# Tuning a nanobody against a DUF4258 protein

The target, a DUF4258 domain-containing protein from Bdellovibrionales: MPIKKVTVIQDVITALEGGALIPSKHALLQMKERNIDLSDVEEAVYRAVREEQKDSLTEQGMDWKYAIRGMNDNGDKDLRLVVVYLDAPKMLLVTAIDKNK

The starting nanobody: QVQLVESGGGLVQAGGSLRLSCAASGSISIILRMGWYRQAPGKERELVAAILASSRTTYADSVKGRFTISRDNAKNTVYLQMNSLKPEDTAVYYCNFGVLVAAAGSYEAEDYWGKGTPVTVSS

Computed backbone of the complex, before any changes:
């Protein structure tokens, strides 16, 4: 079992501020379907807390997918964001879910 | 093809102000981040300011309270208002756009850089 990172929120903020939080094709499509824009994601990251119970392994079991949860600035979207580490400093956003549907 | 063009640099006395502009030409996909970097002679390039899609900004400690980054999304243009300039601000200033580009069935973040605009602050 791969070792879990313990600085996930700080690492996502660092990636975001460096332009290195990269949405996957899947995440971009889901965001369009759910009316989530990049501003919502950014705002949620700055308010995020860990949802460790929602962490999961990738299909090959070699990496962790990390869940974080935060509201946008307007408070109308409560996002679960799922991220994976890439080559530092890059991170991949694999899913964005609005829990206030 | 995307090209970044800086303007607004020059020579100014300490305590003065300059406003830098950087406009992108060509087709741009999703912009992740716009920013300004600077490089003084004999030093490494350093971040000065960045602005995100949410309009959240970050600044180097040395410029906080004196410099303001802003953008005009309709013109794909980023600005740096530089007030209370000091001789230590003397550098070549480069604009930078972090852009999402398609790559091999996924996306990558690519950095686009301007050619730089020199700023000289005399005492």
């Amino acid at each position: 079992m791969p070792i879990k990172k313990v600085t996930v929120i700080q690492d996502v903020i660092t990636a975001l501020e460096g332009g290195a939080l990269i949405p996957s094709k899947h995440a971009l499509l889901q965001m369009k379907e759910r009316n989530i824009d990049l501003s919502d994601v950014e705002e949620a990251v700055y308010r995020a807390v860990r949802e460790e119970q929602k962490d999961s392994l990738t299909e090959q079991g070699m990496d962790w997918k990390y869940a974080i949860r935060g509201m946008n600035d307007n408070g109308d979207k409560d996002l679960r964001l799922v991220v994976v580490y890439l080559d530092a400093p890059k991170m991949l956003l694999v899913t964005a879910i609005d829990k206030n549907k | 093809q995307v090209q970044l063009v800086e303007s607004g640099g020059g020579l100014v006395q300490a305590g003065g102000s300059l406003r830098l502009s950087c406009a992108a030409s060509g087709s741009i996909s999703i912009i992740l981040r716009m920013g300004w970097y600077r490089q003084a002679p004999g030093k490494e390039r350093e971040l000065v300011a960045a602005i995100l899609a949410s309009s959240r900004t970050t600044y180097a400690d040395s410029v906080k309270g004196r410099f303001t980054i802003s953008r005009d999304n309709a013109k794909n243009t980023v600005y740096l208002q530089m007030n209370s300039l000091k001789p230590e601000d003397t550098a070549v200033y480069y604009c930078n756009f972090g852009v999402l580009v398609a790559a091999a069935g996924s996306y990558e973040a690519e950095d686009y850089w301007g050619k730089g605009t020199p700023v000289t602050v005399s005492s």

The site spans helical target residues, including Leu16, Glu17, Leu28, Glu42, Glu43 and Tyr46, along with a loop at Gly19 and a strand from Leu21 to Pro23. All structures and binding effects here are computed, and none is measured. Numbering runs sequentially along each chain rather than following an antibody scheme. Each variant alters the parent sequence, meaning the best nanobody so far.

## 1. What does Arg56His + Thr58Ile + Tyr107His + Ala109Asp do?

In CDR2, Arg56 touches target Tyr46 and forms a salt bridge with target Asp73, while Thr58 grazes target Glu17. In CDR3, Tyr107 rests on target Lys25 and Leu28, and Ala109 on target Ile22.

Prediction: The set is expected to hurt badly, and the nanobody cannot be placed reliably. No single substitution can be blamed.

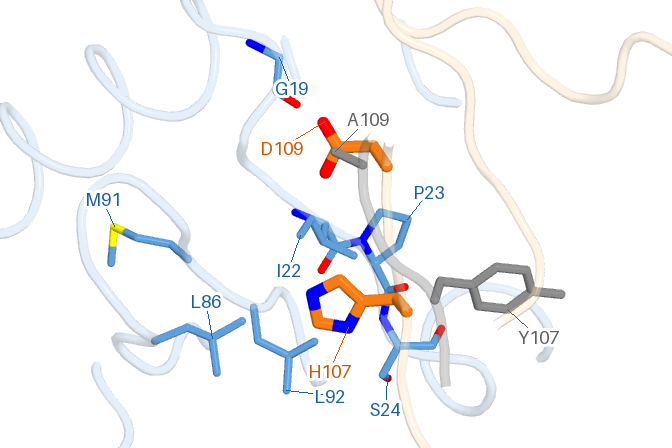
Tyr107His + Ala109Asp overlaid on the parent's pose near target Ile22 and Pro23, with old side chains gray, new ones orange and target residues blue. Throughout, dashed lines are the polar contacts of just the one model drawn; the text goes by what most predictions agree on, which may be fewer bonds.

## 2. How does Ser54Arg fare?

Ser54 in CDR2 touches target Ser39 and hydrogen-bonds to target Glu42 through both backbone and side chain.

Prediction: Arginine is computed to be strongly unfavorable, leaving no dependable binding geometry. Its charge complements glutamate, but it probably cannot reproduce serine's close fit.

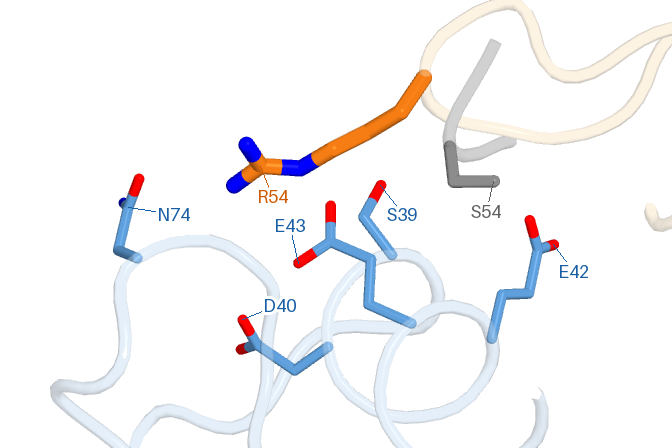
Ser54Arg beside target Ser39, Glu42 and Glu43.

## 3. Does Leu32Ile matter?

Leu32 in CDR1 lies against target Gly19.

Prediction: This substitution is expected to hurt. Ile32 keeps that contact and binder Arg33 gains one with target Glu17, so the contacts do not explain the loss.

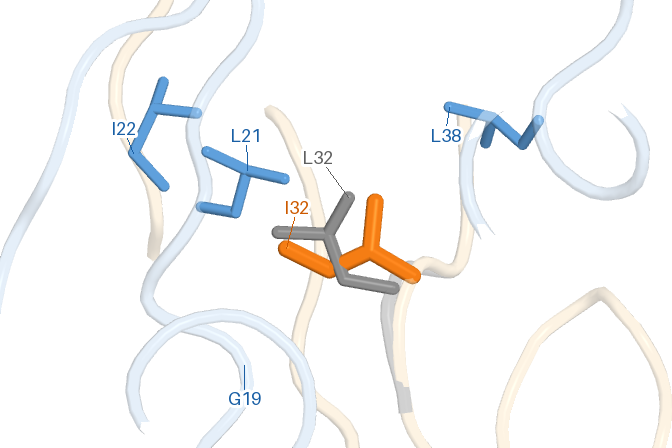
Leu32Ile near target Gly19, Leu21 and Ile22.

## 4. What about Leu52Ile?

Leu52 in CDR2 sits against target Leu16 and Glu42.

Prediction: The change is computed to be favorable and enters the parent sequence. Ile52 touches the same residues, while binder Ala109 loses its packing with target Ile22. Neither observation accounts for the gain.

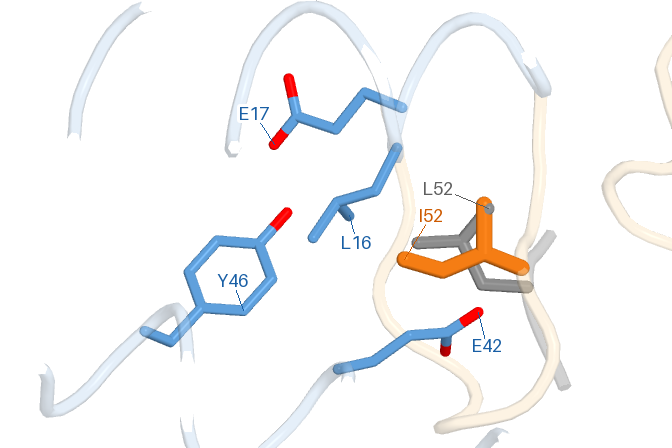
Leu52Ile with target Leu16 and Glu42.

## 5. What follows from Thr57Ala?

Thr57 in CDR2 has no consistent contact with the target.

Prediction: Alanine is expected to help and is carried forward. It has no steady partner either, but neighboring Thr58 now settles against target Glu17, suggesting an indirect effect on how the loop sits.

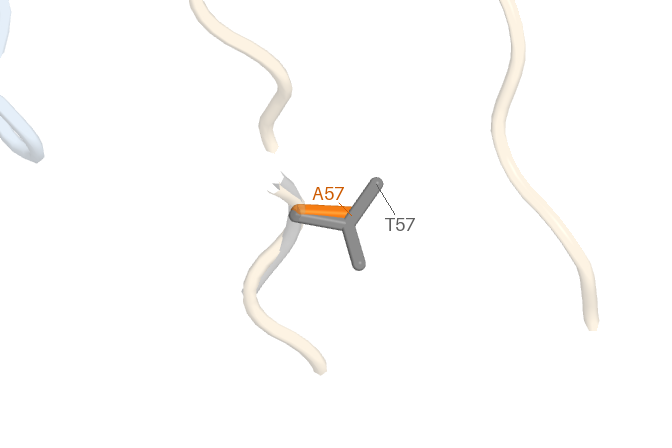
Thr57Ala, with no target residue close enough to draw.

## 6. How does Ile52Leu + Ala53Asn + Arg56His + Gly98Ile compare?

In this parent, Ile52 touches target Glu42 and Arg56 touches target Tyr46. Ala53 meets target Leu38, and its backbone hydrogen-bonds to target Ser39 and Glu42. Gly98 in CDR3 has no lasting contact.

Prediction: The combination is computed to be favorable and becomes the parent sequence, restoring leucine at 52.

Leu52 contacts target Leu16 as well as Glu42. Asn53 keeps alanine's contacts and adds a side-chain hydrogen bond to target Glu42. His56 hydrogen-bonds to target Glu17 and Tyr46, and Ile98 reaches target Gly19. Elsewhere, binder Ile30 picks up target Leu28, and binder Ser54 picks up target Glu43. The added bonds and packing plausibly drive the gain, but their contributions cannot be separated.

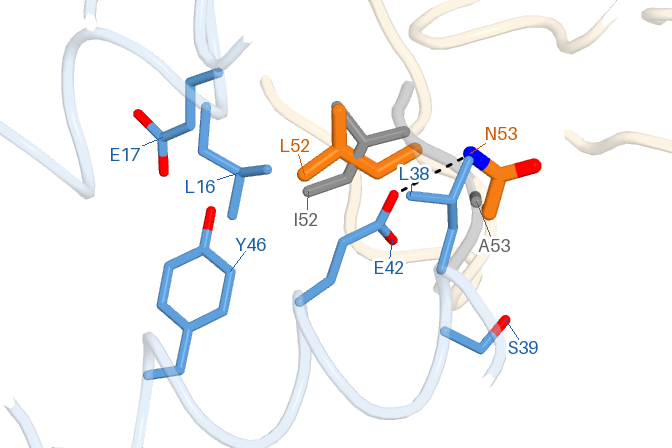
Ile52Leu + Ala53Asn near target Leu16, Leu38, Ser39 and Glu42.

## 7. What happens with Ser54Asn + His56Ile + Thr58His + Ile98Leu?

Ser54 hydrogen-bonds to target Glu42, and His56 to target Glu17 and Tyr46. Thr58 leans on target Glu17, and Ile98 on target Gly19.

Prediction: These are expected to hurt greatly, and no trustworthy complex emerges. Isoleucine cannot make histidine's side-chain hydrogen bonds, one of several possible causes.

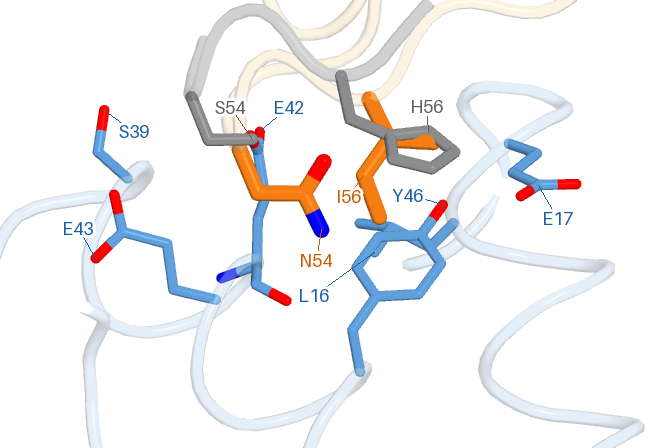
Ser54Asn + His56Ile on the parent's pose, near target Glu17, Glu42 and Tyr46.

## 8. What is the effect of Leu32Glu?

Leu32 presents a nonpolar side chain to target Gly19.

Prediction: Glutamate is computed to be highly unfavorable, and the nanobody's placement becomes uncertain. A likely cost is stripping water from a charge that has no partner.

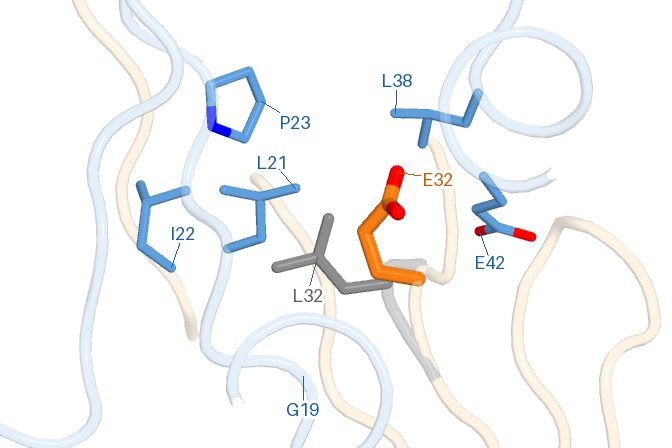
Leu32Glu overlaid on the parent's pose, near target Gly19, Leu38 and Glu42.

## 9. And Arg33Leu?

Arg33 in CDR1 hydrogen-bonds to the backbone of target Glu17 and lies along target Gly18 and Gly19.

Prediction: Leucine is expected to hurt severely, with no convincing docked arrangement. It is shorter and its side chain cannot donate a hydrogen bond, so an anchor is probably lost.

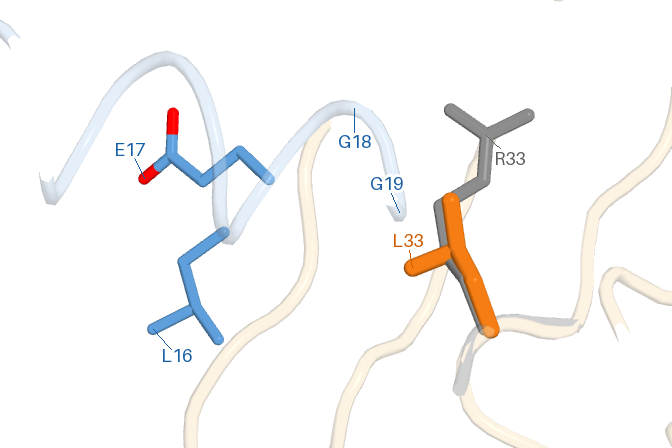
Arg33Leu on the parent's pose, beside target Glu17, Gly18 and Gly19.

## 10. Where does Leu32Phe + Arg33Ile + Ser54Ala + Ile98Glu lead?

Leu32, Arg33 and Ile98 converge on target Gly19, while Ser54 bonds to target Glu42.

Prediction: This variant is computed to be very unfavorable, and its interface is unresolved. Losing Arg33 may be enough, judging from Arg33Leu, though the other changes could contribute.

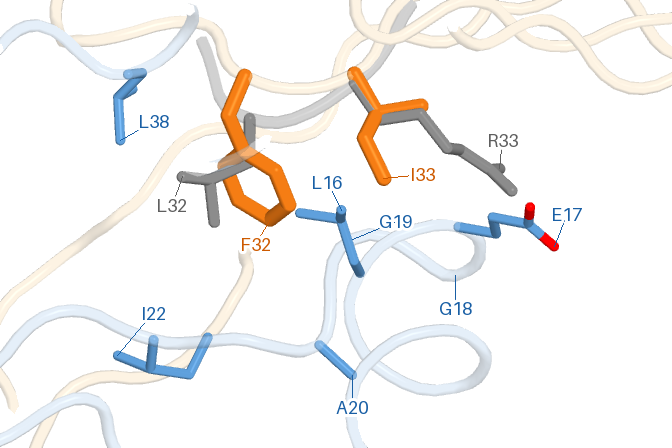
Leu32Phe + Arg33Ile on the parent's pose, near target Glu17, Gly18 and Gly19.

## 11. Does Ile98Val make a difference?

Ile98 touches target Gly19, and valine is one carbon smaller.

Prediction: The effect is expected to be about neutral, so the parent sequence keeps isoleucine. Val98 still reaches target Gly19, which suggests the extra carbon is dispensable.

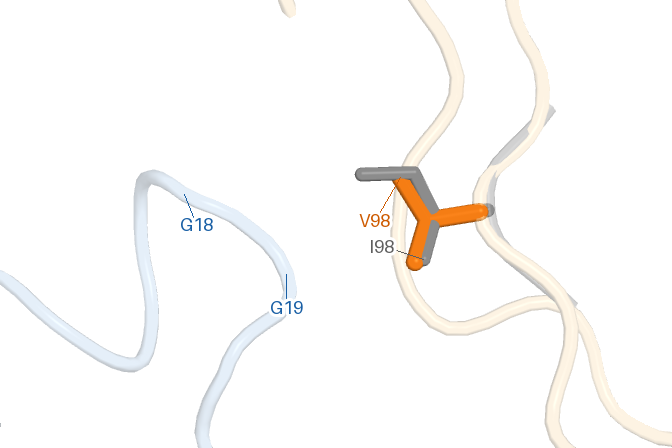
Ile98Val beside target Gly18 and Gly19.

## 12. What comes of Leu32Asn + His56Ile + Tyr107Leu + Ala109Tyr?

Leu32 meets target Gly19, His56 bonds to target Glu17 and Tyr46, and Tyr107 rests on target Lys25 and Leu28. Ala109 only brushes target Gly19 and Ile22.

Prediction: Together they are expected to hurt substantially, despite new contacts. Asn32 hydrogen-bonds to the backbone of target Gly19, Leu107 adds target Pro23, and Tyr109 lies against target Ile22 and Lys90. Ile56 still touches target Tyr46 but loses both hydrogen bonds. That loss, or the polarity at 32, may outweigh the additions.

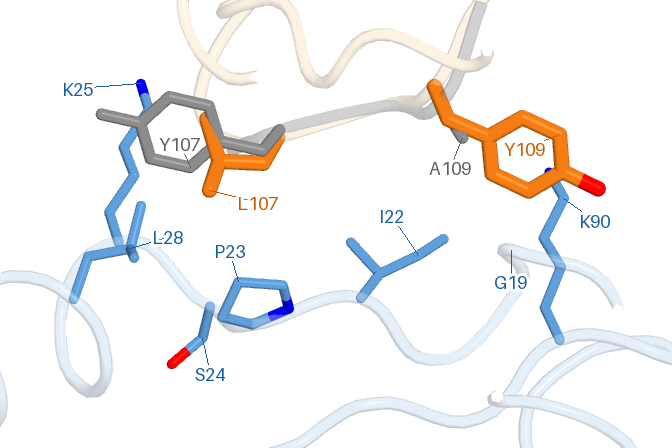
Tyr107Leu + Ala109Tyr with target Ile22, Pro23, Lys25, Leu28 and Lys90.

## 13. What does Ala109Gly change?

Ala109 sits at the fringe of target Gly19 and Ile22.

Prediction: Glycine is computed to make little difference and is not adopted. It still skims target Ile22, and the missing methyl group apparently contributes little.

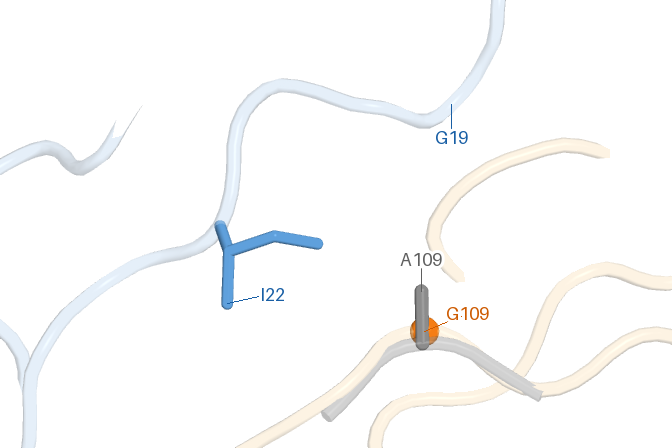
Ala109Gly near target Gly19 and Ile22.

## 14. How does Ile30Glu + Ser54Asp + His56Asn + Tyr107Ser perform?

Ile30 in CDR1 and Tyr107 both contact target Leu28. Ser54 bonds to target Glu42, and His56 to target Glu17 and Tyr46.

Prediction: The result is computed to be markedly unfavorable, with no reliable binding mode. Lost nonpolar packing and an aspartate facing target glutamates are plausible causes, though neither is tested alone.

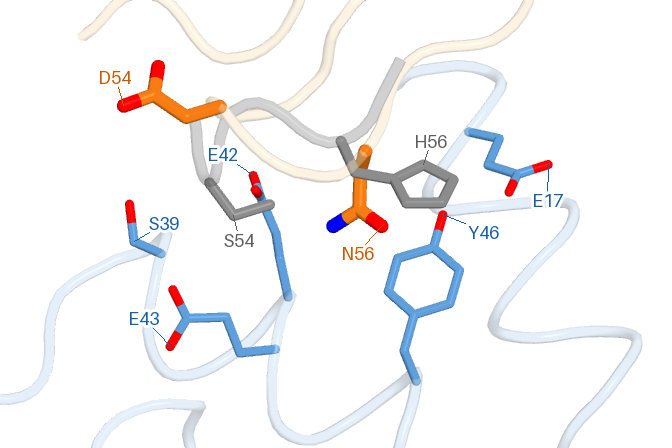
Ser54Asp + His56Asn on the parent's pose, near target Glu17, Glu42, Glu43 and Tyr46.

## 15. What about Asn53Asp?

Asn53 touches target Leu38 and hydrogen-bonds to target Ser39 and Glu42, using its side chain as well as its backbone for the latter.

Prediction: Aspartate is expected to hurt sharply, and the complex cannot be modelled with confidence. Although similar in shape, it replaces a hydrogen-bond donor with a negative charge that probably repels target Glu42.

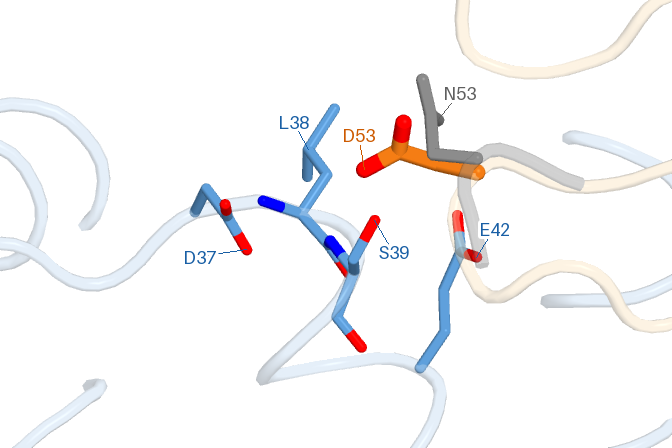
Asn53Asp overlaid on the parent's pose, near target Asp37, Ser39 and Glu42.

## 16. How does Ile98Asp fare?

Ile98 places a branched hydrocarbon against target Gly19.

Prediction: This substitution is computed to be strongly unfavorable. Asp98 keeps the contact, and similarly sized valine is tolerated, so the likely problem is burying a charge.

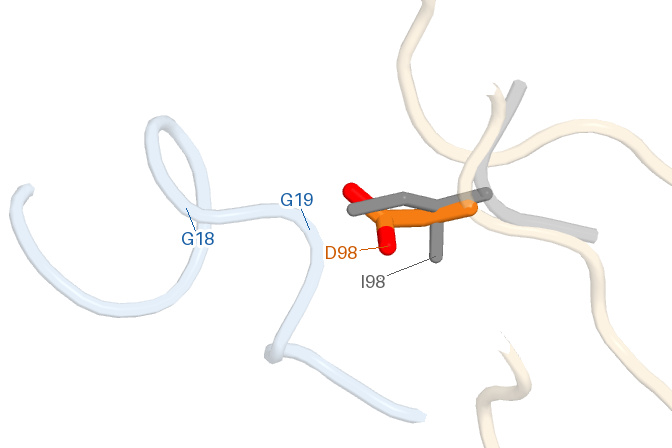
Ile98Asp beside target Gly18 and Gly19.

## What does this target want from a binder?

The best design is variant 6, which differs from the start by Ala53Asn + Arg56His + Thr57Ala + Gly98Ile. It is predicted to be far better than the starting nanobody, with a confidently modelled interface.

Its sequence: QVQLVESGGGLVQAGGSLRLSCAASGSISIILRMGWYRQAPGKERELVAAILNSSHATYADSVKGRFTISRDNAKNTVYLQMNSLKPEDTAVYYCNFIVLVAAAGSYEAEDYWGKGTPVTVSS

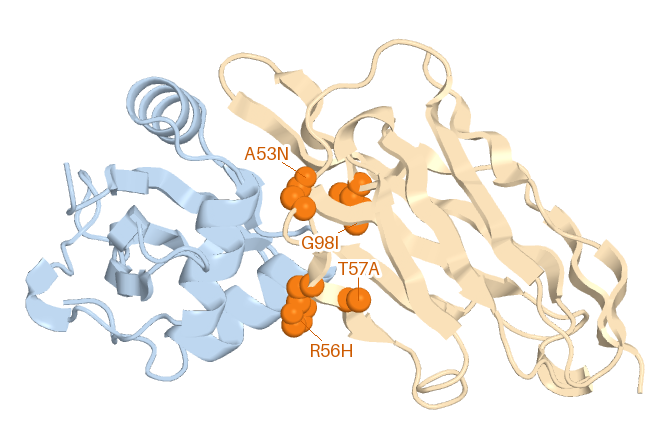
The final complex, with the target pale blue, the binder pale orange and side chains that differ from the start as orange spheres.

The predictions favor compact, neutral hydrogen-bond donors facing the target's glutamates: binder Asn53 and Ser54 at target Glu42, and binder His56 at target Glu17 and Tyr46. The evidence for histidine comes only from combined substitutions.

Around target Gly19, they favor binder Arg33 for its reach to the target backbone, together with leucine at 32 and isoleucine or valine at 98. Binder Ile30, Leu52, Leu100 and Tyr107 supply further modelled packing. Isoleucine also suits position 52 in the starting design, alanine is preferred to threonine at 57, and 109 accepts alanine or glycine.

The predictions argue against acidic side chains at binder positions 32, 53 and 98, isoleucine at 32, arginine at 54, and trading Arg33 for a nonpolar residue.